# Fitting a minibinder to a loop-rich site on proline iminopeptidase

This site on proline iminopeptidase from Pseudomonadota poses a mixed chemical problem. Its loops present greasy side chains beside exposed backbone, with charged residues close by. Covering nonpolar surface generally favors binding, but any polar group that loses its water in the process needs a new partner.

Target sequence: MADRDPLTFGIAQRHLDALRQVFARHATIDQVLIFGSRARGTARPGSDIDLAVVAPQMTDAEFSTLWNEIDALPILFKIDLLHWDRITNPALKDNALRDGRPLGSPAPLQTKTTEHS

Starting sequence of the 69-residue helical binder: SERRAILEELLELVEWYAQRPPGDPDQPAFMRRVRRVARAHGILGLPRDASPATFERLEAELRRLLAAQ

Backbone model:
């Protein structure tokens, strides 16, 4: 019995599916990025899942709702969720931009272009 | 099975968090997530406290549950 869930960013598919179902309930989300050690490929077993939600139209109230929905998931990993458009620390935003990878596109990216398949 | 995959993930992370220094706030926070996951998937009989002795017993119990899968 060697079958295990496939891993993306060191995250089992069942967790990615649960996260995507929550994100799908929020039409204001343009994109979800993963950053930090999991995006860099340096994650350890206990590494956080660091996510940034690109959602220029999302209000603070909607973000709080999203955060609570994510926090309630039965997932063993600590999930840090940021609202990209509200980050005021330039170094944090630059690091997330540099490391960030689309969470919704396992490979290749789902952002519309197919010429690079 | 899904149960086996959850138990394997639990064991891996329990081993990781057990190496934290005593009193590290990450250990009790992790144990709360363990309890939530165990409840959601019907995994019974796991120790519930975040003491160092509890982490050792949790590792042992998870290994026994995996061996029984």
């Amino acid at each position: 019995m060697a079958d295990r869930d496939p891993l993306t960013f060191g995250i089992a598919q069942r967790h990615l599916d649960a996260l995507r179902q929550v994100f799908a309930r929020h039409a204001t989300i343009d994109q979800v990025l993963i950053f930090g050690s999991r995006a860099r490929g340096t994650a350890r077993p206990g590494s956080d899942i660091d996510l940034a939600v690109v959602a220029p139209q999302m209000t603070d109230a909607e973000f709080s709702t999203l955060w609570n929905e994510i926090d309630a998931l039965p997932i063993l990993f600590k999930i840090d969720l940021l609202h990209w458009d509200r980050i005021t620390n330039p170094a944090l935003k630059d690091n997330a931009l540099r490391d960030g990878r689309p969470l919704g596109s396992p490979a290749p990216l789902q952002t519309k272009t197919t010429e690079h398949s | 099975s899904e149960r086996r995959a959850i138990l394997e993930e639990l064991l891996e992370l329990v081993e990781w968090y057990a190496q934290r220094p005593p009193g590290d706030p990450d250990q009790p926070a992790f144990m709360r997530r363990v309890r939530r996951v165990a409840r959601a998937h019907g995994i019974l009989g796991l120790p519930r406290d975040a003491s160092p002795a509890t982490f050792e017993r949790l590792e042992a119990e998870l290994r026994r549950l995996l061996a029984a899968q």

Every structure and outcome here is computed, and none rests on a binding measurement. Each step mutates the incumbent, meaning the best design so far. Mutations always refer to the binder, and target residues are labeled as such.

## Step 1: p.Glu2Asn + p.Arg36Trp

Glu2, in helix 1, has no steady target contact. Arg36, in helix 2, hydrogen-bonds to the backbone of target Asp71 and rests against target Pro74.

Predicted affinity worsens sharply, and the starting design stays. No reliable binding mode emerges. Trading a flexible hydrogen-bond donor for a bulky ring may be responsible, though the two mutations are not separated.

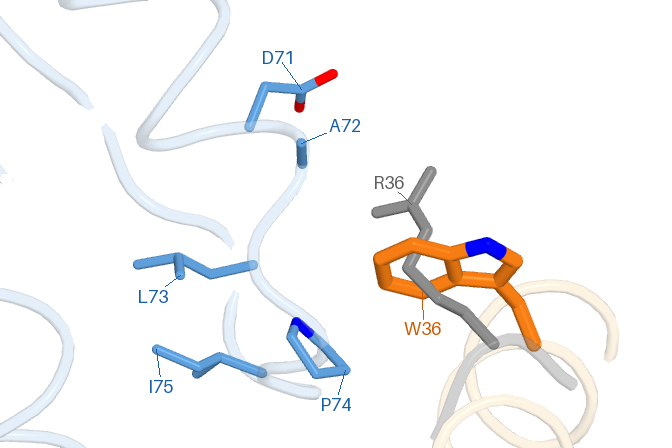
The p.Arg36Trp site, with the old side chain gray, the new one orange and target residues Asp71 to Ile75 blue. Only one of the repeated predictions is pictured each time, with dashes for its possible hydrogen bonds; the text counts only contacts that most of the models share.

## Step 2: p.Tyr17Lys + p.Phe30Glu + p.Val37Arg

Tyr17 grazes target Gly46, and Phe30 grazes target Leu76. Val37 nestles against target Pro74, Ile75 and Leu76.

The change seems to hurt predicted binding badly and is dropped. The binder can no longer be placed with confidence. Three uncharged side chains have become charged, and a long arginine plausibly fits poorly in valine's nonpolar niche.

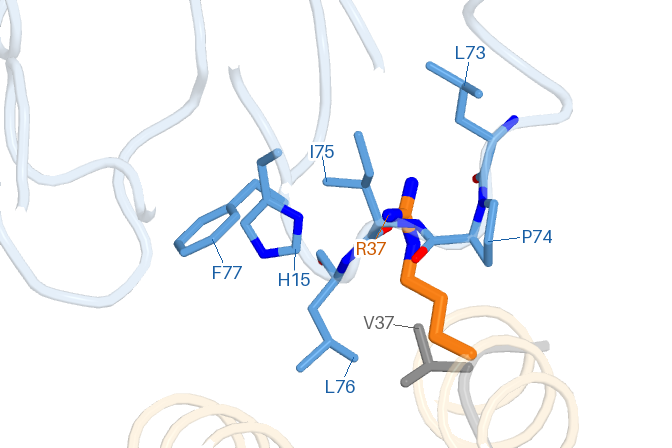
The p.Val37Arg mutation, overlaid on the earlier pose, near target His15 and Leu73 to Phe77.

## Step 3: p.Ile6Val + p.Glu9Leu

In helix 1, Ile6 only brushes target Arg14. Glu9 forms a salt bridge with that arginine, hydrogen-bonds to target His15 and lies against target Leu76 and Phe77.

The verdict is greatly reduced predicted binding, so the incumbent stands. No dependable complex is found. Leucine can replace neither of glutamate's polar interactions, which probably matters more than trimming Ile6.

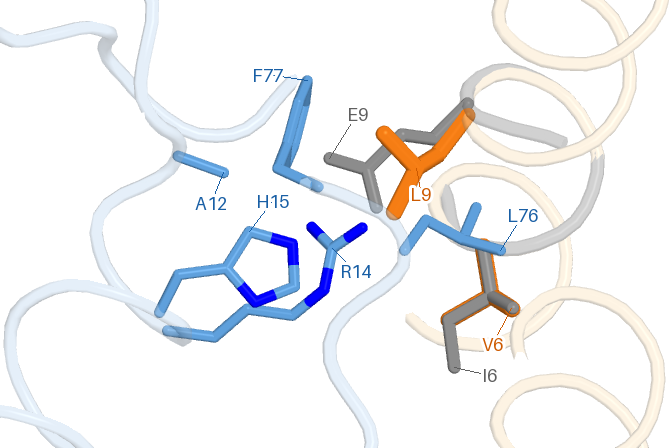
The p.Ile6Val + p.Glu9Leu pair, overlaid on the earlier pose, near target Arg14, His15, Leu76 and Phe77.

## Step 4: p.Glu9Ser + p.Arg33Tyr + p.Arg36Met

Glu9 engages target Arg14 and His15, and Arg36 the backbone of target Asp71. Arg33 hydrogen-bonds to the backbone of target Leu76 and stretches along target Leu76, Phe77 and Lys78.

Modeling suggests that the binder loses much of its affinity, and the set is rejected. Its placement is uncertain. Disturbing polar anchors on both helices is a likely cause, with no single mutation identifiable as the culprit.

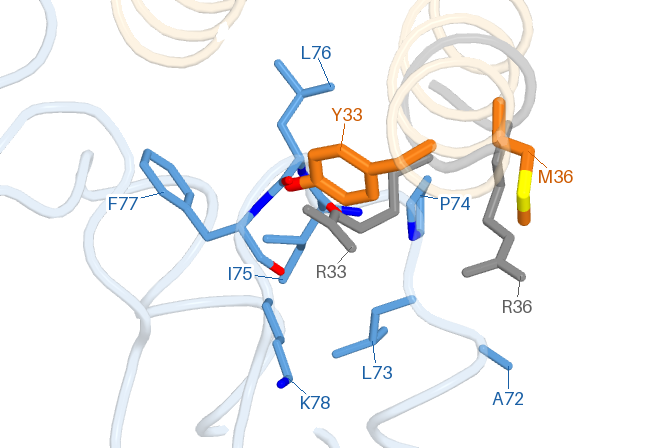
The p.Arg33Tyr + p.Arg36Met pair, overlaid on the earlier pose, along target Ala72 to Lys78.

## Step 5: p.Trp16His

Trp16, in helix 1, leans on target Pro45 and Gly46.

Computed affinity improves, and His16 joins the incumbent. It keeps only the contact with target Gly46. Contacts alone do not explain the gain, but a smaller, more polar ring may sit more comfortably beside loop backbone.

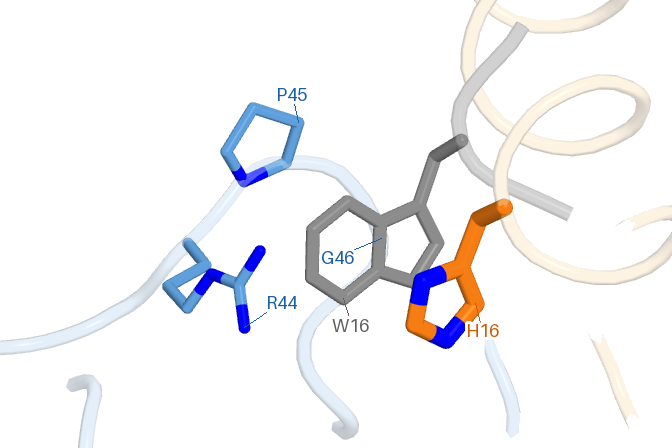
The p.Trp16His mutation beside target Arg44, Pro45 and Gly46.

## Step 6: p.Ala5Asp + p.Leu13Glu

Ala5 scarcely reaches target Arg14. Leu13, further along helix 1, spans two loops by touching target Gly46, Leu76 and Phe77.

The pair appears to do severe harm to predicted binding and is discarded. Asp5 remains marginal, while Glu13 hydrogen-bonds to the backbone of target Gly46 and still meets target Leu76 and Phe77. Nearby, Glu12 loses target Pro45 and His16 shifts onto it. The new bond probably cannot repay the cost of placing a charge against greasy side chains.

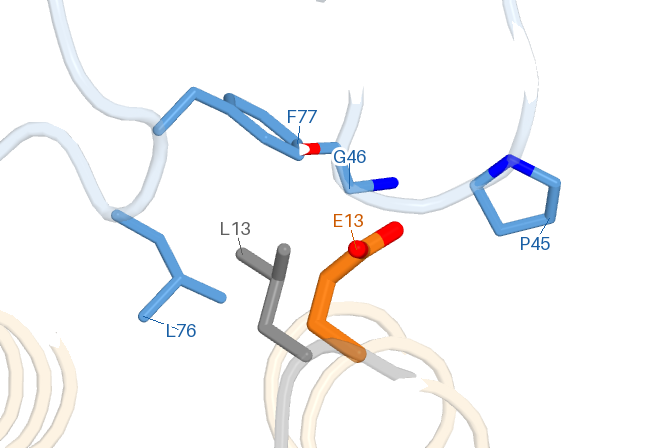
The p.Leu13Glu mutation among target Pro45, Gly46, Leu76 and Phe77.

## Step 7: p.Ala5Asp + p.Ala40Ile + p.Glu56Ala

Ala5 lies at the fringe of target Arg14, and Ala40, in helix 2, touches target Pro74. Glu56, in helix 3, has no stable target partner.

The computed verdict is improved binding, and all three mutations carry forward. Ile40 sits on target Pro74, Asp5 still only skims the arginine, and Ala56 stays out of contact. Val34, Arg36 and Val37 each lose a packing contact. Isoleucine may cover the proline ring better, and aspartate may complement the nearby positive charge, but the credit cannot be assigned.

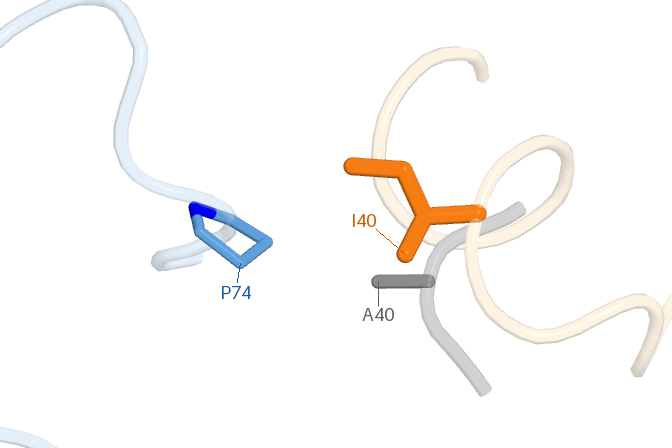
The p.Ala40Ile mutation beside target Pro74.

## Step 8: p.Arg36Lys

Arg36 now contacts the target only through its hydrogen bond to the backbone of target Asp71.

Modeling suggests that the binder retains about the same affinity, and the incumbent keeps arginine. Lys36 makes the same bond, so either long, positively charged donor appears adequate here.

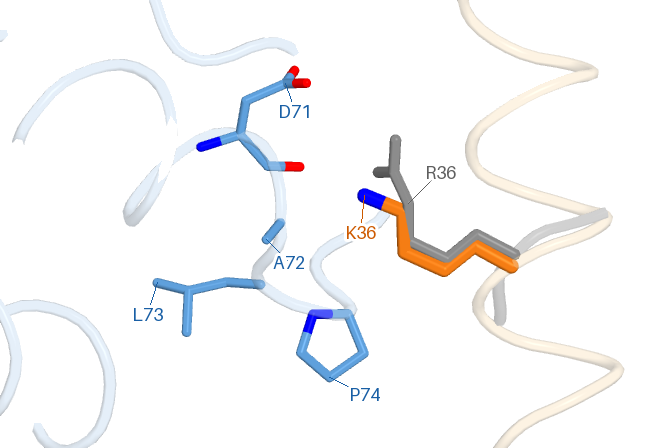
The p.Arg36Lys mutation beside target Asp71 to Pro74.

## Step 9: p.Asp5Glu + p.Glu12Asp + p.His16Tyr

Asp5 grazes target Arg14. Glu12 lies on target Pro45 and hydrogen-bonds to the backbone of target Gly46, a residue that His16 also touches.

Predicted affinity worsens, and the incumbent holds. Glu5 gains a salt bridge to target Arg14 and Tyr16 keeps the glycine contact, but Asp12 has no steady partner. Shortening position 12 by one methylene may cost more than the new bridge supplies, although tyrosine could also contribute.

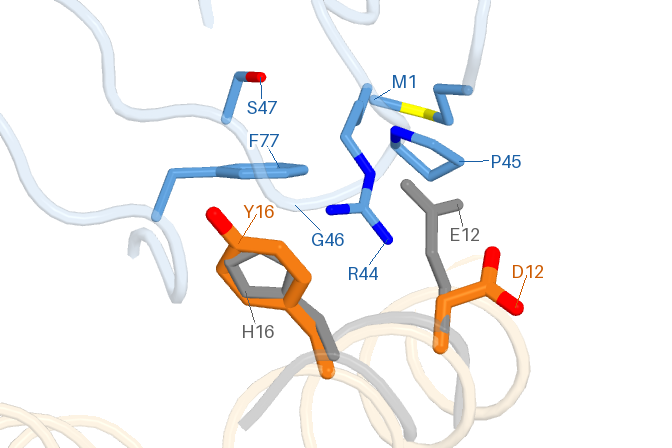
The p.Glu12Asp + p.His16Tyr pair near target Arg44 to Ser47 and Phe77.

## Step 10: p.Glu12Ala + p.Phe30Leu + p.Arg32Lys

Glu12 holds target Pro45 and Gly46, Phe30 lightly meets target Leu76, and Arg32 makes no lasting contact.

The change seems very damaging to predicted binding and is not kept. No trustworthy pose results. Alanine has neither glutamate's reach nor its hydrogen-bonding group, making position 12 the leading suspect of the three.

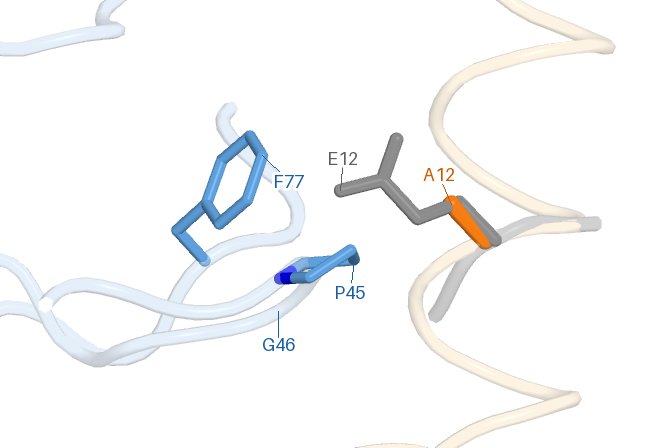
The p.Glu12Ala mutation, overlaid on the earlier pose, near target Pro45, Gly46 and Phe77.

## Step 11: p.Leu13Glu

Leu13 sits against target Gly46, Leu76 and Phe77, and this time it changes alone.

The verdict is far weaker modeled binding, so leucine stays. The variant finds no convincing placement. This mutation is thus sufficient for a large loss, supporting the inference from step 6 that the nonpolar patch resists a carboxylate.

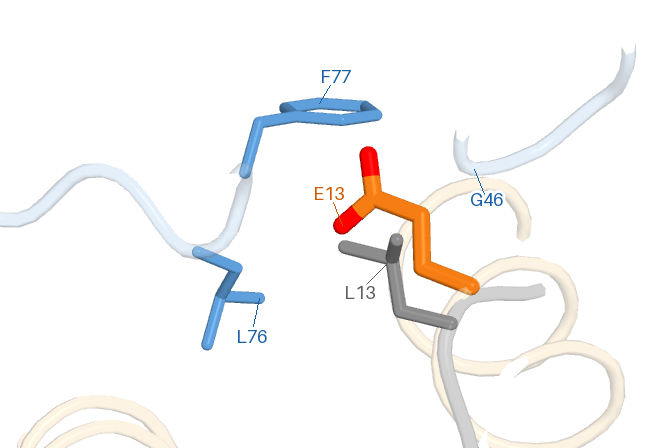
The p.Leu13Glu mutation, overlaid on the earlier pose, near target Gly46, Leu76 and Phe77.

## Step 12: p.Glu12Gln + p.Arg33Met + p.Ile40Ser

Glu12 and Arg33 bond to the backbone of target Gly46 and Leu76, respectively, while Ile40 covers target Pro74.

Modeling points to a steep loss of affinity, and the incumbent remains. The binding mode is unresolved. Methionine cannot donate arginine's hydrogen bond, serine offers little nonpolar surface, and glutamine removes a charge. Any of these could contribute.

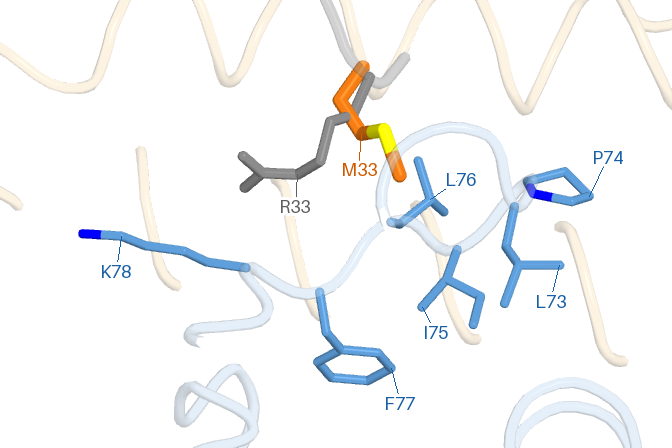
The p.Arg33Met mutation, overlaid on the earlier pose, along target Leu73 to Lys78.

## Step 13: p.Leu13Glu + p.Arg36Lys

Leu13 contacts target Gly46, Leu76 and Phe77, and Arg36 reaches the backbone of target Asp71.

Expected affinity falls sharply, and the pair is rejected. No firm pose is available to inspect. Since Lys36 alone is about neutral and Glu13 alone is very harmful, the glutamate probably drives the result.

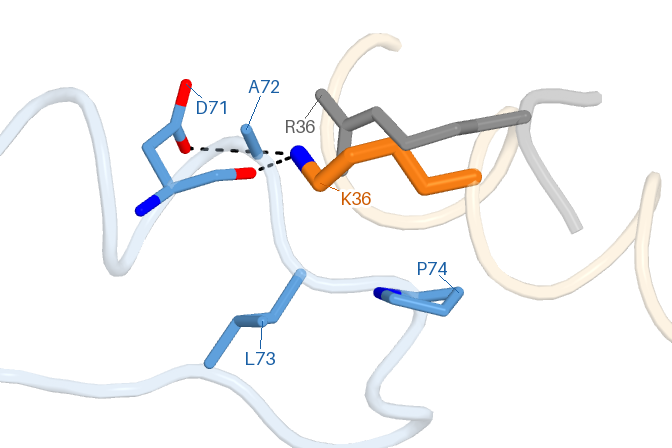
The p.Arg36Lys mutation with target Asp71, Ala72, Leu73 and Pro74.

## Step 14: p.Val34Phe

Val34, in helix 2, makes only glancing contact with target Leu76.

The change seems to hurt predicted binding, so valine is retained. Phe34 and Phe30 now both press on target Leu76, while Leu10 loses its hold there. The larger ring may crowd helix 1 away from a residue that the two helices share.

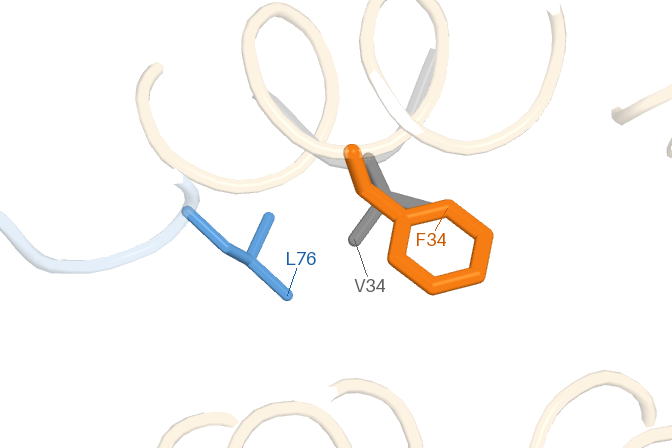
The p.Val34Phe mutation beside target Leu76.

## Step 15: p.Asp5Arg + p.His16Tyr + p.Arg32Gln

Asp5 sits at the edge of target Arg14, His16 touches target Gly46, and Arg32 has no regular target partner.

The predicted verdict is much poorer binding, and nothing carries forward. Tyr16 adds a hydrogen bond and packing with target Arg44, and Gln32 remains unengaged. Arg5, however, brings a positive charge close to target Arg14, and that repulsion plausibly contributes to the loss.

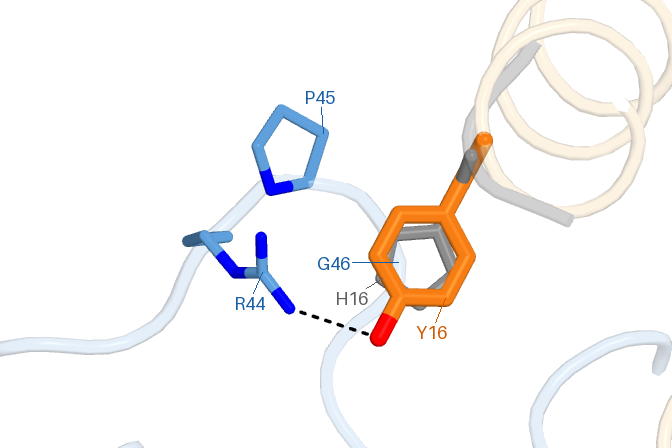
The p.His16Tyr mutation beside target Arg44, Pro45 and Gly46.

## Step 16: p.Arg36Lys + p.Leu62Thr

Arg36 bonds to the backbone of target Asp71. Leu62, in helix 3, has no consistent contact with the target.

Modeling suggests that the binder gains affinity, and both mutations enter the incumbent. Lys36 bonds to the backbone of target Asp71 and Leu73 and touches target Ala72. Glu12, Val34 and Val37 pick up target Phe77, Leu76 and Ile75, respectively. Because lysine alone changes little, Thr62 may help indirectly, perhaps by adjusting how the helices settle, though it makes no steady target contact itself.

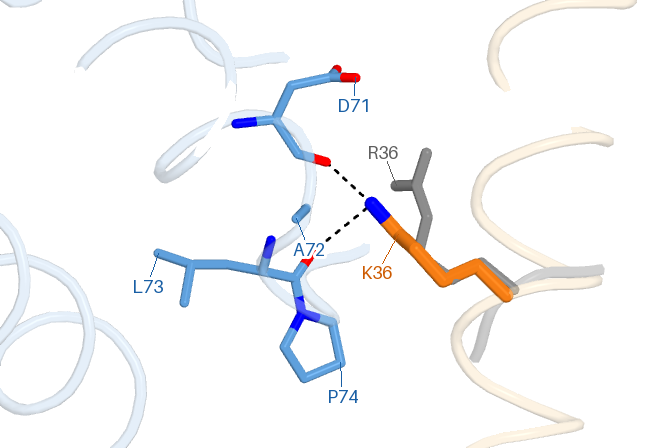
The p.Arg36Lys mutation alongside target Asp71 to Pro74.

## Step 17: p.Leu13Glu + p.His16Trp

Leu13 and His16 both touch target Gly46, and the leucine also covers target Leu76 and Phe77.

Computed affinity worsens greatly, leaving the incumbent in place. Glu13 forms a salt bridge with target Arg44 and keeps target Phe77 but loses its other partners. Trp16 also moves onto that arginine. Glu12 loses its backbone hydrogen bond, and binder Asp26 loses a salt bridge to target Lys78. One new ion pair apparently cannot offset this wider disruption.

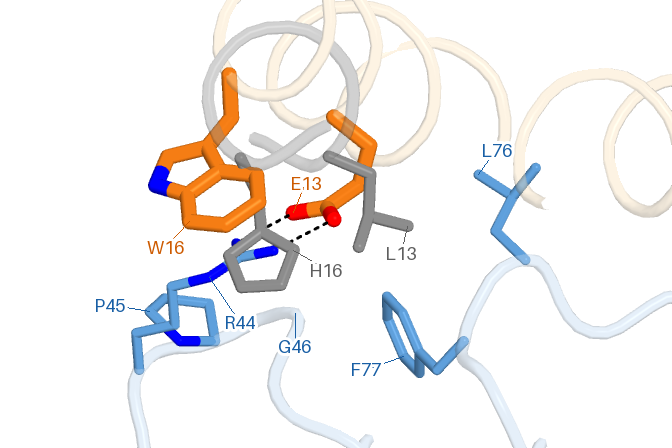
The p.Leu13Glu + p.His16Trp pair near target Arg44 to Gly46, Leu76 and Phe77.

## Step 18: p.Glu12Asp + p.Leu13Met

Glu12 touches target Pro45, Gly46 and Phe77 and bonds to the glycine's backbone. Leu13 meets target Gly46, Leu76 and Phe77.

The change appears to weaken modeled binding and is set aside. Asp12 keeps only target Pro45, while Met13 keeps target Leu76 and Phe77. Leu10 and His16 lose their packing contacts too. Both mutations preserve chemical class, which suggests that length and shape matter here as well.

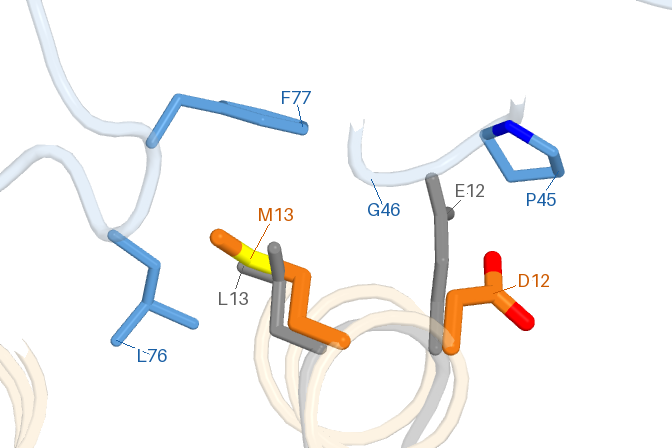
The p.Glu12Asp + p.Leu13Met pair near target Pro45, Gly46, Leu76 and Phe77.

## The resulting design

The best design comes from step 16 and carries p.Ala5Asp + p.Trp16His + p.Arg36Lys + p.Ala40Ile + p.Glu56Ala + p.Leu62Thr. It is predicted to bind far better than the start, with a confidently modeled interface in which Asp5 forms a salt bridge to target Arg14.

Final sequence: SERRDILEELLELVEHYAQRPPGDPDQPAFMRRVRKVARIHGILGLPRDASPATFARLEAETRRLLAAQ

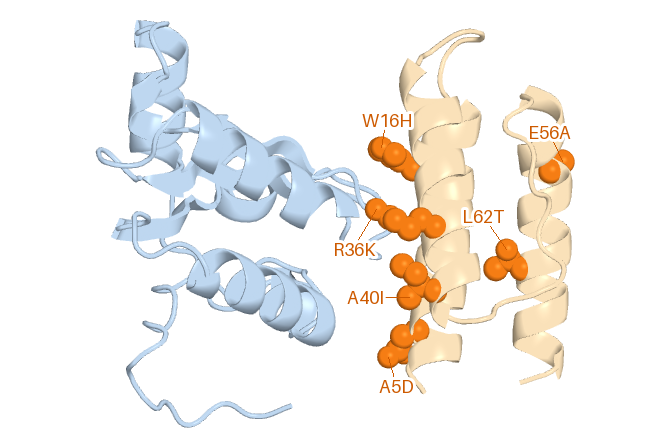
The final complex, with the target pale blue, the binder pale orange and side chains that differ from the start as orange spheres.

## What this target wants from a binder

The predictions favor an aliphatic center over target Pro74 to Phe77, supplied by Leu10, Leu13, Val34, Val37 and Ile40. The clearest warnings, each from a single mutation, are against glutamate at position 13 and bulky phenylalanine at 34.

Around that center, they favor polar side chains long enough to reach loop backbone: Glu12 for target Gly46, Arg33 for target Leu76, and lysine or arginine at 36 for target Asp71. At 16, histidine is preferred to tryptophan. Acidic residues match the target's positive charges, with Asp5 and Glu9 facing target Arg14 and Asp26 facing target Lys78.

Combined mutations argue more tentatively against shortening Glu12, removing the polar anchors at 9, 33 and 36, or placing arginine at 5 or 37. Throughout, the predictions favor keeping the nonpolar center and its backbone hydrogen bonds intact over gaining a salt bridge at their expense.